# Fitting a nanobody to a STAS domain

A tryptophan in a loop, flanked by alanine and methionine, marks this site on the target, a STAS domain-containing protein from Verrucomicrobiota. All structures and binding effects described here come from computation, not measurement.

Target sequence: MKQNLDITTGTLTVAFPGDVLSTNVDSLRQATFAALESPEIKNSAWMTLRLDLTAAKMVDSAGLNLIVSIIKAVKSRGGSVRATVGNPNVYRTFIFTRLDKQLELAQAA

Starting nanobody: QVQLQESGGGLVQPGGSLRLSCAASGSISSDFLVGWYRQAPGKQRELVAAIYGNGIINYADSVKGRFTISRDNAKNTVYLQMNSLKPEDTAVYYCTALSRALPTRYWGQGTQVTVSS

In silico complex, binder last:
């Protein structure tokens, strides 16, 4: 997992390295929330979390629950989430589960 | 296009107070993130206080309880009330605004605050 804070755009980018599944979701949760609670990120004025899922070919129900947890955490501080997906099956999963109604969804070219 | 102009800086003794104002020359809506950063000589610019579009306020730990941020949307103005000032508060204070629609951050030119006996 990689992250980058861009204070010019007020955007925190969190990039997941692959699929988001029950087999790896605990590690991704720990890393993401540790980053969100770090002083550098917690005490900066950013508005948008860009969740980069372009490396994911699959997201299961545990992965979707993690993404919902991230959305809740970002909204609780006054921000919003933009998710970018690459794989069409992941895109359709967001649409079918209505997760696209809780964040801004984009599909990478 | 938003332009920001700070005022209210100056020289003050430790324990004193100052109120900074930031006038916006463009329309800023209530959903802008607005706030104050500061930069001391030789240091990186750091967050002091911010108001998010949903009304949530974030303060740096070093200023909690001493500084109060507010905004007056009718006057297009953001304020920073600084009480119990300390020498470590000496910095150039910059007003900032961030629009989600144009994801760019606007900065003022800065106002100097000096806390010295």
């Amino acid at each position: 997992m990689k992250q980058n804070l861009d204070i010019t755009t007020g955007t925190l980018t969190v990039a997941f390295p692959g699929d988001v599944l029950s087999t790896n979701v605990d590690s991704l949760r720990q890393a993401t929330f540790a980053a969100l609670e770090s002083p550098e990120i917690k005490n900066s004025a950013w508005m948008t979390l860009r969740l980069d899922l372009t490396a994911a070919k699959m997201v299961d129900s545990a992965g979707l629950n993690l993404i919902v947890s991230i959305i809740k955490a970002v909204k609780s501080r006054g921000g919003s989430v933009r998710a970018t997906v690459g794989n069409p099956n992941v895109y359709r999963t967001f649409i079918f589960t209505r997760l696209d109604k809780q964040l801004e969804l984009a599909q990478a070219a | 296009q938003v332009q920001l102009q700070e005022s209210g800086g100056g020289l003050v003794q430790p324990g004193g107070s100052l109120r900074l104002s930031c006038a916006a020359s463009g329309s800023i809506s209530s959903d802008f993130l607005v706030g104050w950063y500061r930069q001391a000589p030789g240091k990186q610019r750091e967050l002091v206080a911010a108001i998010y579009g949903n009304g949530i306020i974030n303060y740096a730990d070093s200023v909690k309880g001493r500084f109060t941020i507010s905004r007056d949307n009718a006057k297009n103005t953001v304020y920073l009330q600084m009480n119990s000032l300390k020498p470590e508060d000496t910095a150039v204070y910059y007003c900032t605004a961030l629009s989600r629609a144009l994801p760019t951050r606007y900065w003022g030119q800065g106002t100097q605050v000096t806390v010295s006996s």

Numbering runs sequentially along each chain rather than following an antibody scheme. Every substitution is in the binder.

## 1. D31L and R100K

What happens when the starting design receives D31L and R100K? Predicted affinity decreases sharply. Originally, CDR1's Asp31 grazes target Met47, while CDR3's Arg100 rests against it, near the like-charged target Arg82. Lysine keeps that charge, but the design has no reliable pose to reveal which substitution is responsible.

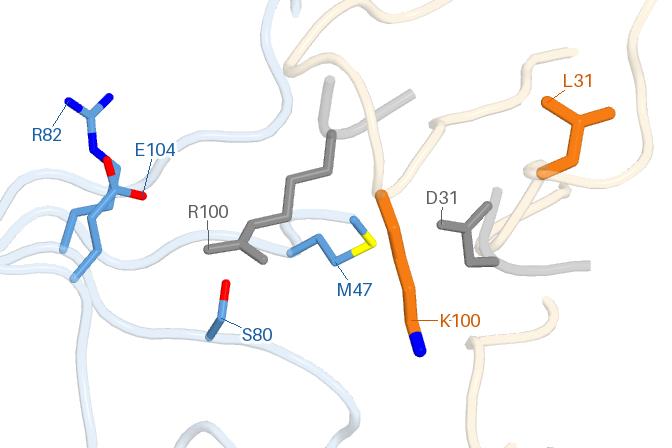
D31L and R100K near target Met47, Ser80 and Arg82, with old side chains gray, new ones orange and target residues blue. Only one of the repeated predictions is pictured each time, with dashes for its possible hydrogen bonds; the description keeps to bonds found in a majority of the models.

## 2. Y52F and R100L

How does the start respond to Y52F with R100L? The pair is predicted to diminish binding greatly. CDR2's Tyr52 hydrogen-bonds to target Arg77 and the backbone of target Trp46, using a hydroxyl that phenylalanine lacks. Leucine removes a positive charge near target Arg82, but any relief is insufficient, and the binder's placement becomes uncertain.

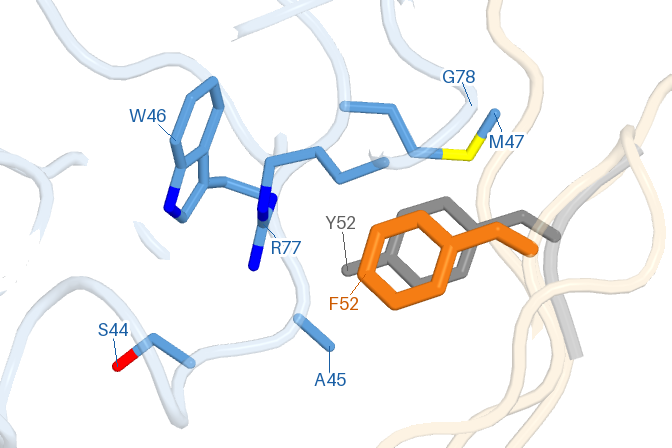
Y52F beside target Trp46, Arg77 and Gly78.

## 3. Y52F and R105E

What if Y52F accompanies R105E instead? This is computed to be highly unfavorable. In the starting CDR3, Arg105 hydrogen-bonds to the backbone of target Ile7 and Ala45. Glutamate cannot donate such bonds, so both substitutions plausibly remove anchors, although no dependable structure confirms this.

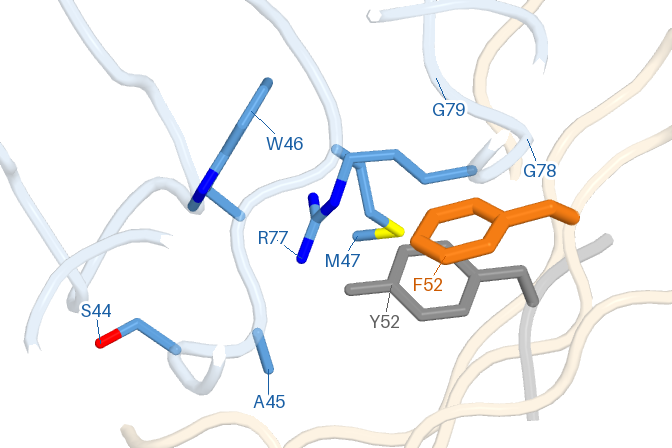
Y52F with target Ala45, Trp46 and Arg77.

## 4. Y52F and L98F

How do Y52F and L98F fare together? The modelled interaction gets much weaker, leaving the start as the running best. CDR3's Leu98 lies against target Thr9 and Met47. A rigid ring might crowd them, compounding the missing hydroxyl, but the new pose is too uncertain to tell.

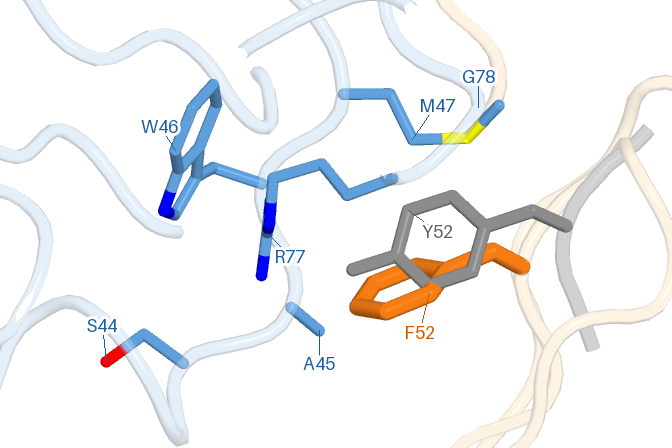
Y52F near target Trp46, Met47 and Arg77.

## 5. N58I and T104H

What follows from N58I and T104H? Predicted affinity increases, and this design becomes the running best. In CDR2, Ile58 skims target Lys42, Ser44 and Arg77 much as asparagine did, while CDR3's His104, like threonine, only brushes target Thr8. These light contacts explain little. Binder Leu33 and Tyr52 now both press against target Trp46, suggesting an indirect improvement in fit.

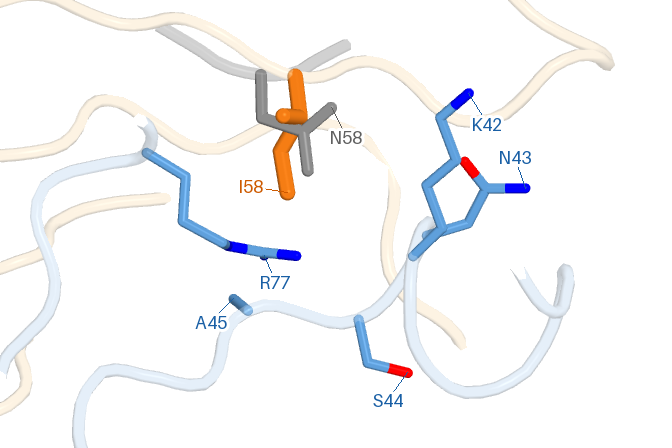
N58I beside target Lys42, Asn43, Ser44, Ala45 and Arg77.

## 6. L33E and Y52F

What do L33E and Y52F do to this running best? They are predicted to be strongly deleterious. CDR1's Leu33 had covered target Ala45, Trp46 and Met47, a nonpolar patch where burying glutamate is probably costly. The binder also loses its Tyr52 hydroxyl, and no convincing complex emerges to separate the effects.

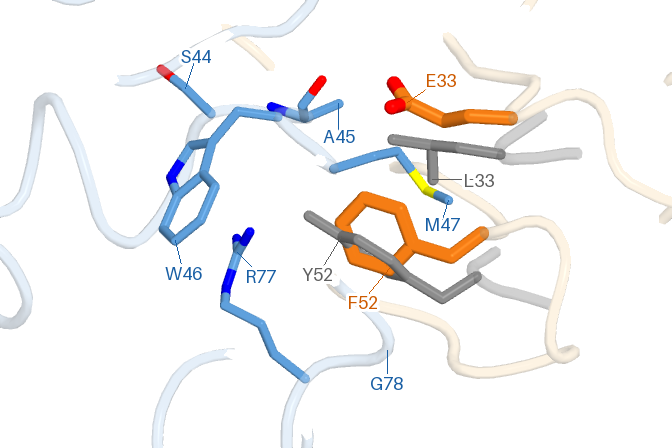
L33E and Y52F around target Ala45, Trp46, Met47 and Arg77.

## 7. A50F and R100N

Which way do A50F and R100N move the design? The modelled interaction gets weaker. CDR2's Phe50 makes fuller contact with target Ala45 than alanine did. Binder Asn100 still meets target Met47 but lacks Arg100's backbone hydrogen bond to target Arg82. Packing on target Trp46 disappears, as does the backbone pairing of binder Arg105 with target Thr8. These losses seem to outweigh the gains, which include binder His104 reaching target Thr9.

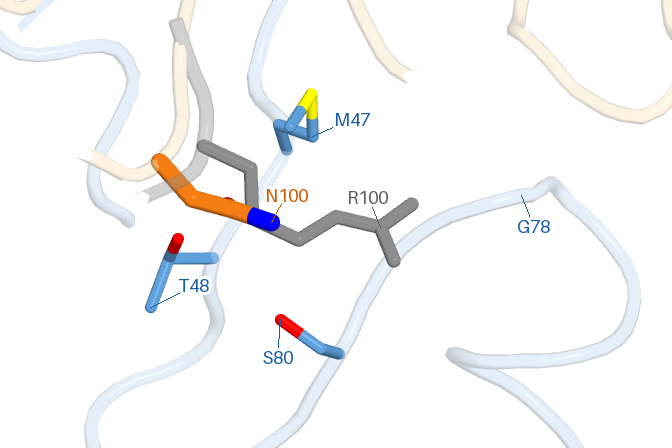
R100N near target Met47, Thr48 and Ser80.

## 8. D31E and Y52R

What is the effect of D31E with Y52R? Predicted affinity falls steeply. Binder Asp31 had scarcely reached target Met47, whereas Tyr52 nestled among target Trp46, Arg77 and Gly78. Arginine sacrifices the ring and may repel target Arg77, though without a trustworthy pose this remains conjecture.

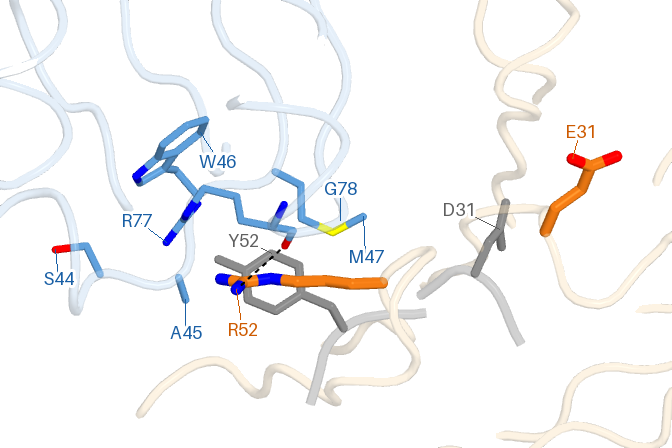
D31E and Y52R with target Trp46, Met47 and Arg77.

## 9. F32V and Y52F

How does F32V combine with Y52F? The result is computed to be unfavorable. CDR1's Val32 loses phenylalanine's faint contact with target Met47, and binder Leu33 leaves target Trp46. Binder Phe52 sits against target Met47, Arg77 and Gly78, but tyrosine's hydrogen bonds are gone. Phenylalanine can therefore occupy this site in a model, suggesting that its partner substitutions contributed to the larger losses earlier.

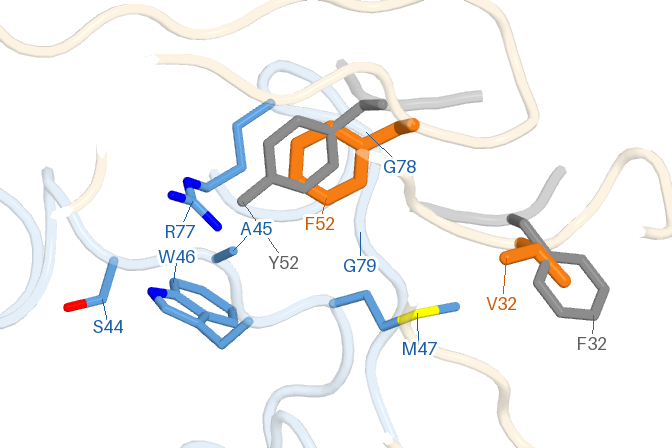
F32V and Y52F near target Trp46, Met47, Arg77 and Gly78.

## 10. I58T and P103L

What comes of I58T and P103L? They are predicted to diminish binding. The binder's smaller, more polar Thr58 keeps none of isoleucine's light contacts steadily, while CDR3's Leu103 leans on target Arg82 as proline did. Binder Leu47 gains contact with target Ala45, but Tyr52 stops packing against target Trp46, perhaps reflecting a shifted fit.

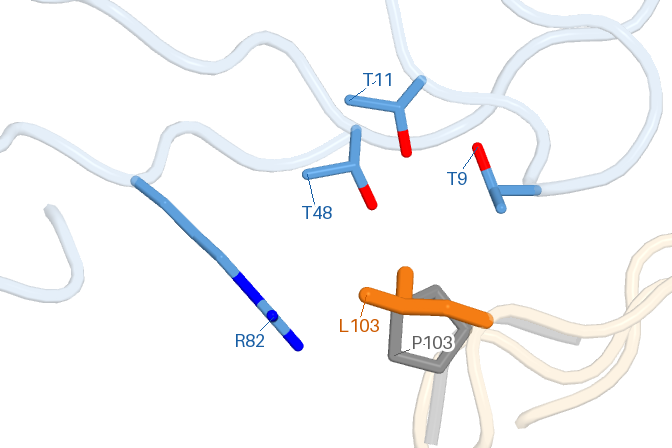
P103L beside target Thr9, Thr11 and Arg82.

## 11. I56T and Y59N

Where do I56T and Y59N, both in CDR2, lead? The modelled interaction gets stronger, and both are carried forward. Binder Thr56 preserves isoleucine's contact with target Arg77, and Asn59 remains, like tyrosine, at the fringe of target Asn43. Threonine may better suit this polar helix end. Elsewhere, binder Ile58 settles against target Asn43 and binder Leu98 against target Thr9 and Met47, although Tyr52 gives up packing on target Trp46.

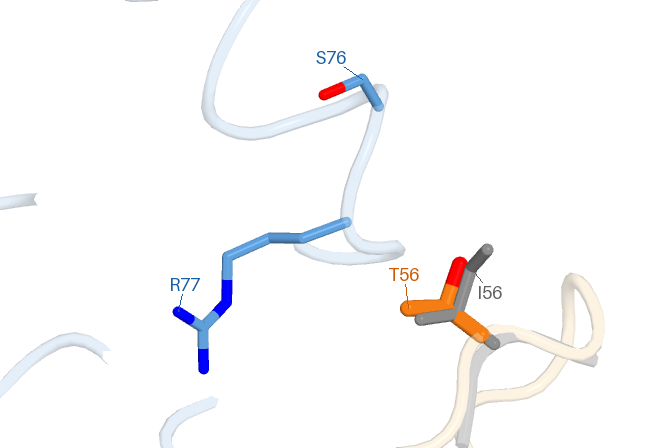
I56T next to target Ser76 and Arg77.

## 12. Y52M and R105M

How does the running best take Y52M and R105M? Predicted affinity decreases greatly, and the binder cannot be placed with confidence. Its Tyr52 had bonded to target Trp46 and Arg77, and its Arg105 to target Ile7 and Ala45. Methionine offers bulk but no side-chain hydrogen-bond donor, a likely handicap at both positions.

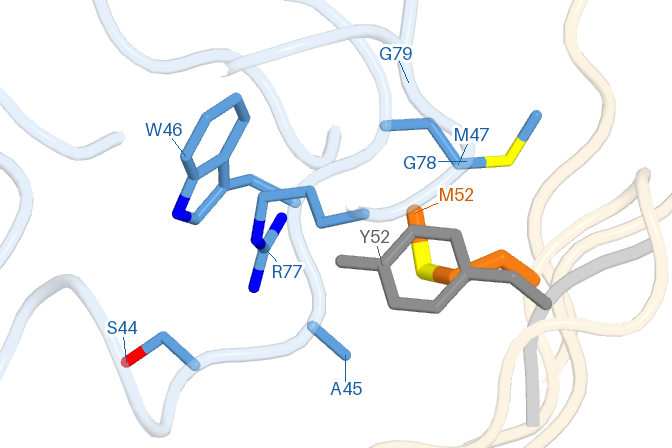
Y52M among target Trp46, Arg77 and Gly78.

## 13. Y52E and P103S

What about Y52E with P103S? This design is computed to be very unfavorable. Binder Pro103 had only grazed target Thr9, though it may stiffen CDR3. Glutamate could in principle pair with target Arg77, but it lacks tyrosine's ring and donor hydroxyl. No credible pose is available to test either explanation.

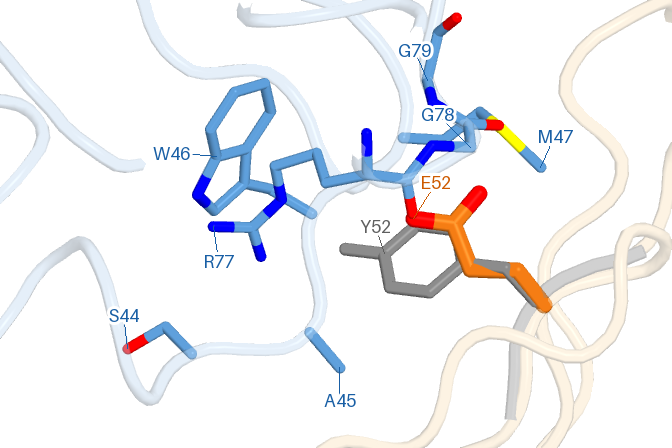
Y52E, laid onto the earlier design's pose, near target Trp46, Arg77 and Gly78.

## 14. I58L and R100L

What do I58L and R100L bring? They are predicted to be deleterious. Binder Leu58 loses isoleucine's packing against target Asn43, and Leu100 contacts target Met47 where arginine met Ser80. Binder Asn54 also loses its hydrogen bond to the backbone of target Ser76, and binder Leu98 withdraws from target Thr9 and Met47. The pair appears to loosen neighboring contacts.

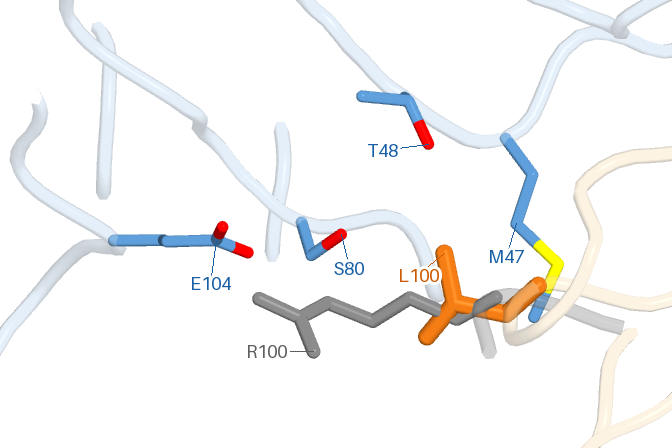
R100L beside target Met47, Thr48 and Ser80.

## 15. Y52E and R100A

How does Y52E behave alongside R100A? The modelled interaction gets far weaker, with no well-defined binding position. Alanine is probably too short to replace binder Arg100 against target Ser80, while glutamate again removes the ring that lay against target Arg77 and Gly78.

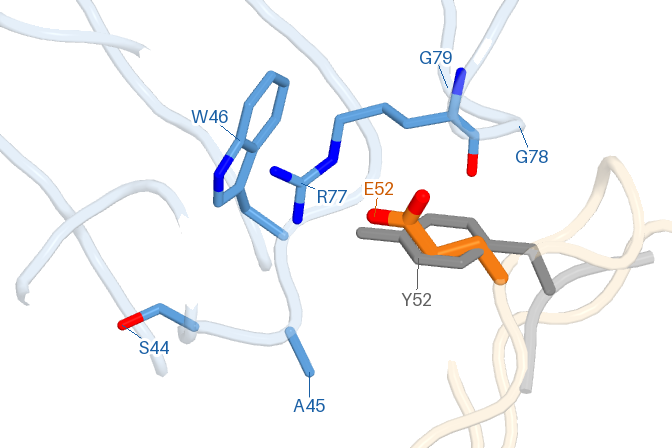
Y52E, superimposed on the earlier design's pose, with target Ala45, Trp46 and Arg77.

## 16. L33V and L98I

What results from L33V and L98I? The pair is predicted to boost binding and is kept. Binder Val33 contacts target Met47 instead of Ala45 and Trp46, while binder Ile98 retains Met47 but releases target Thr9 and Gly10. These β-branched, nonpolar side chains may seat the target loop better: framework Tyr37 gains a hydrogen bond to the backbone of target Ala45, and binder Tyr52 regains packing on target Trp46. Framework Leu47 takes over from Ile58 against target Asn43.

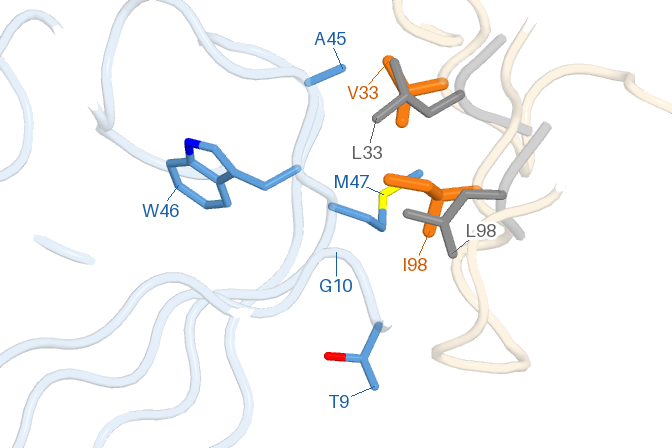
L33V and L98I around target Thr9, Gly10, Ala45, Trp46 and Met47.

## What this target wants

Design 16 is the overall best, with predicted affinity far above the start. It carries L33V, I56T, N58I, Y59N, L98I and T104H.

Final sequence: QVQLQESGGGLVQPGGSLRLSCAASGSISSDFVVGWYRQAPGKQRELVAAIYGNGTIINADSVKGRFTISRDNAKNTVYLQMNSLKPEDTAVYYCTAISRALPHRYWGQGTQVTVSS

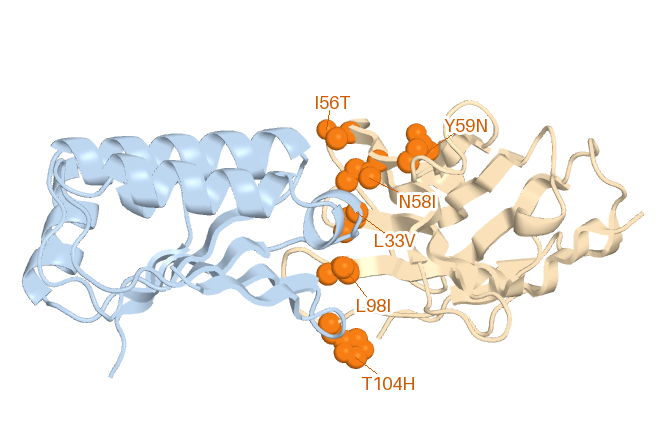
The final complex, with the target pale blue, the binder pale orange and side chains that differ from the start as orange spheres.

The predictions favor a binder that hydrogen-bonds to the target's exposed backbone. Binder Tyr52 reaches target Trp46 this way, Tyr37 reaches target Ala45, and Arg105 reaches target Ile7 and Ala45. The binder's small, polar Asn54 and Thr56 engage the helix end around target Ser76.

Around target Met47, the models prefer compact nonpolar side chains, binder Val33 and Ile98, together with the long Arg100. Framework Leu47 covers target Asn43 and Ser44, and designs with isoleucine at binder position 58 fare better than those tried with threonine or leucine.

Because substitutions came in pairs, individual contributions remain inferences. Still, every design replacing binder Tyr52, Arg100 or Arg105 loses predicted affinity. The predictions favor keeping those residues and avoiding a charge at binder position 33 or bulky rings at 50 and 98.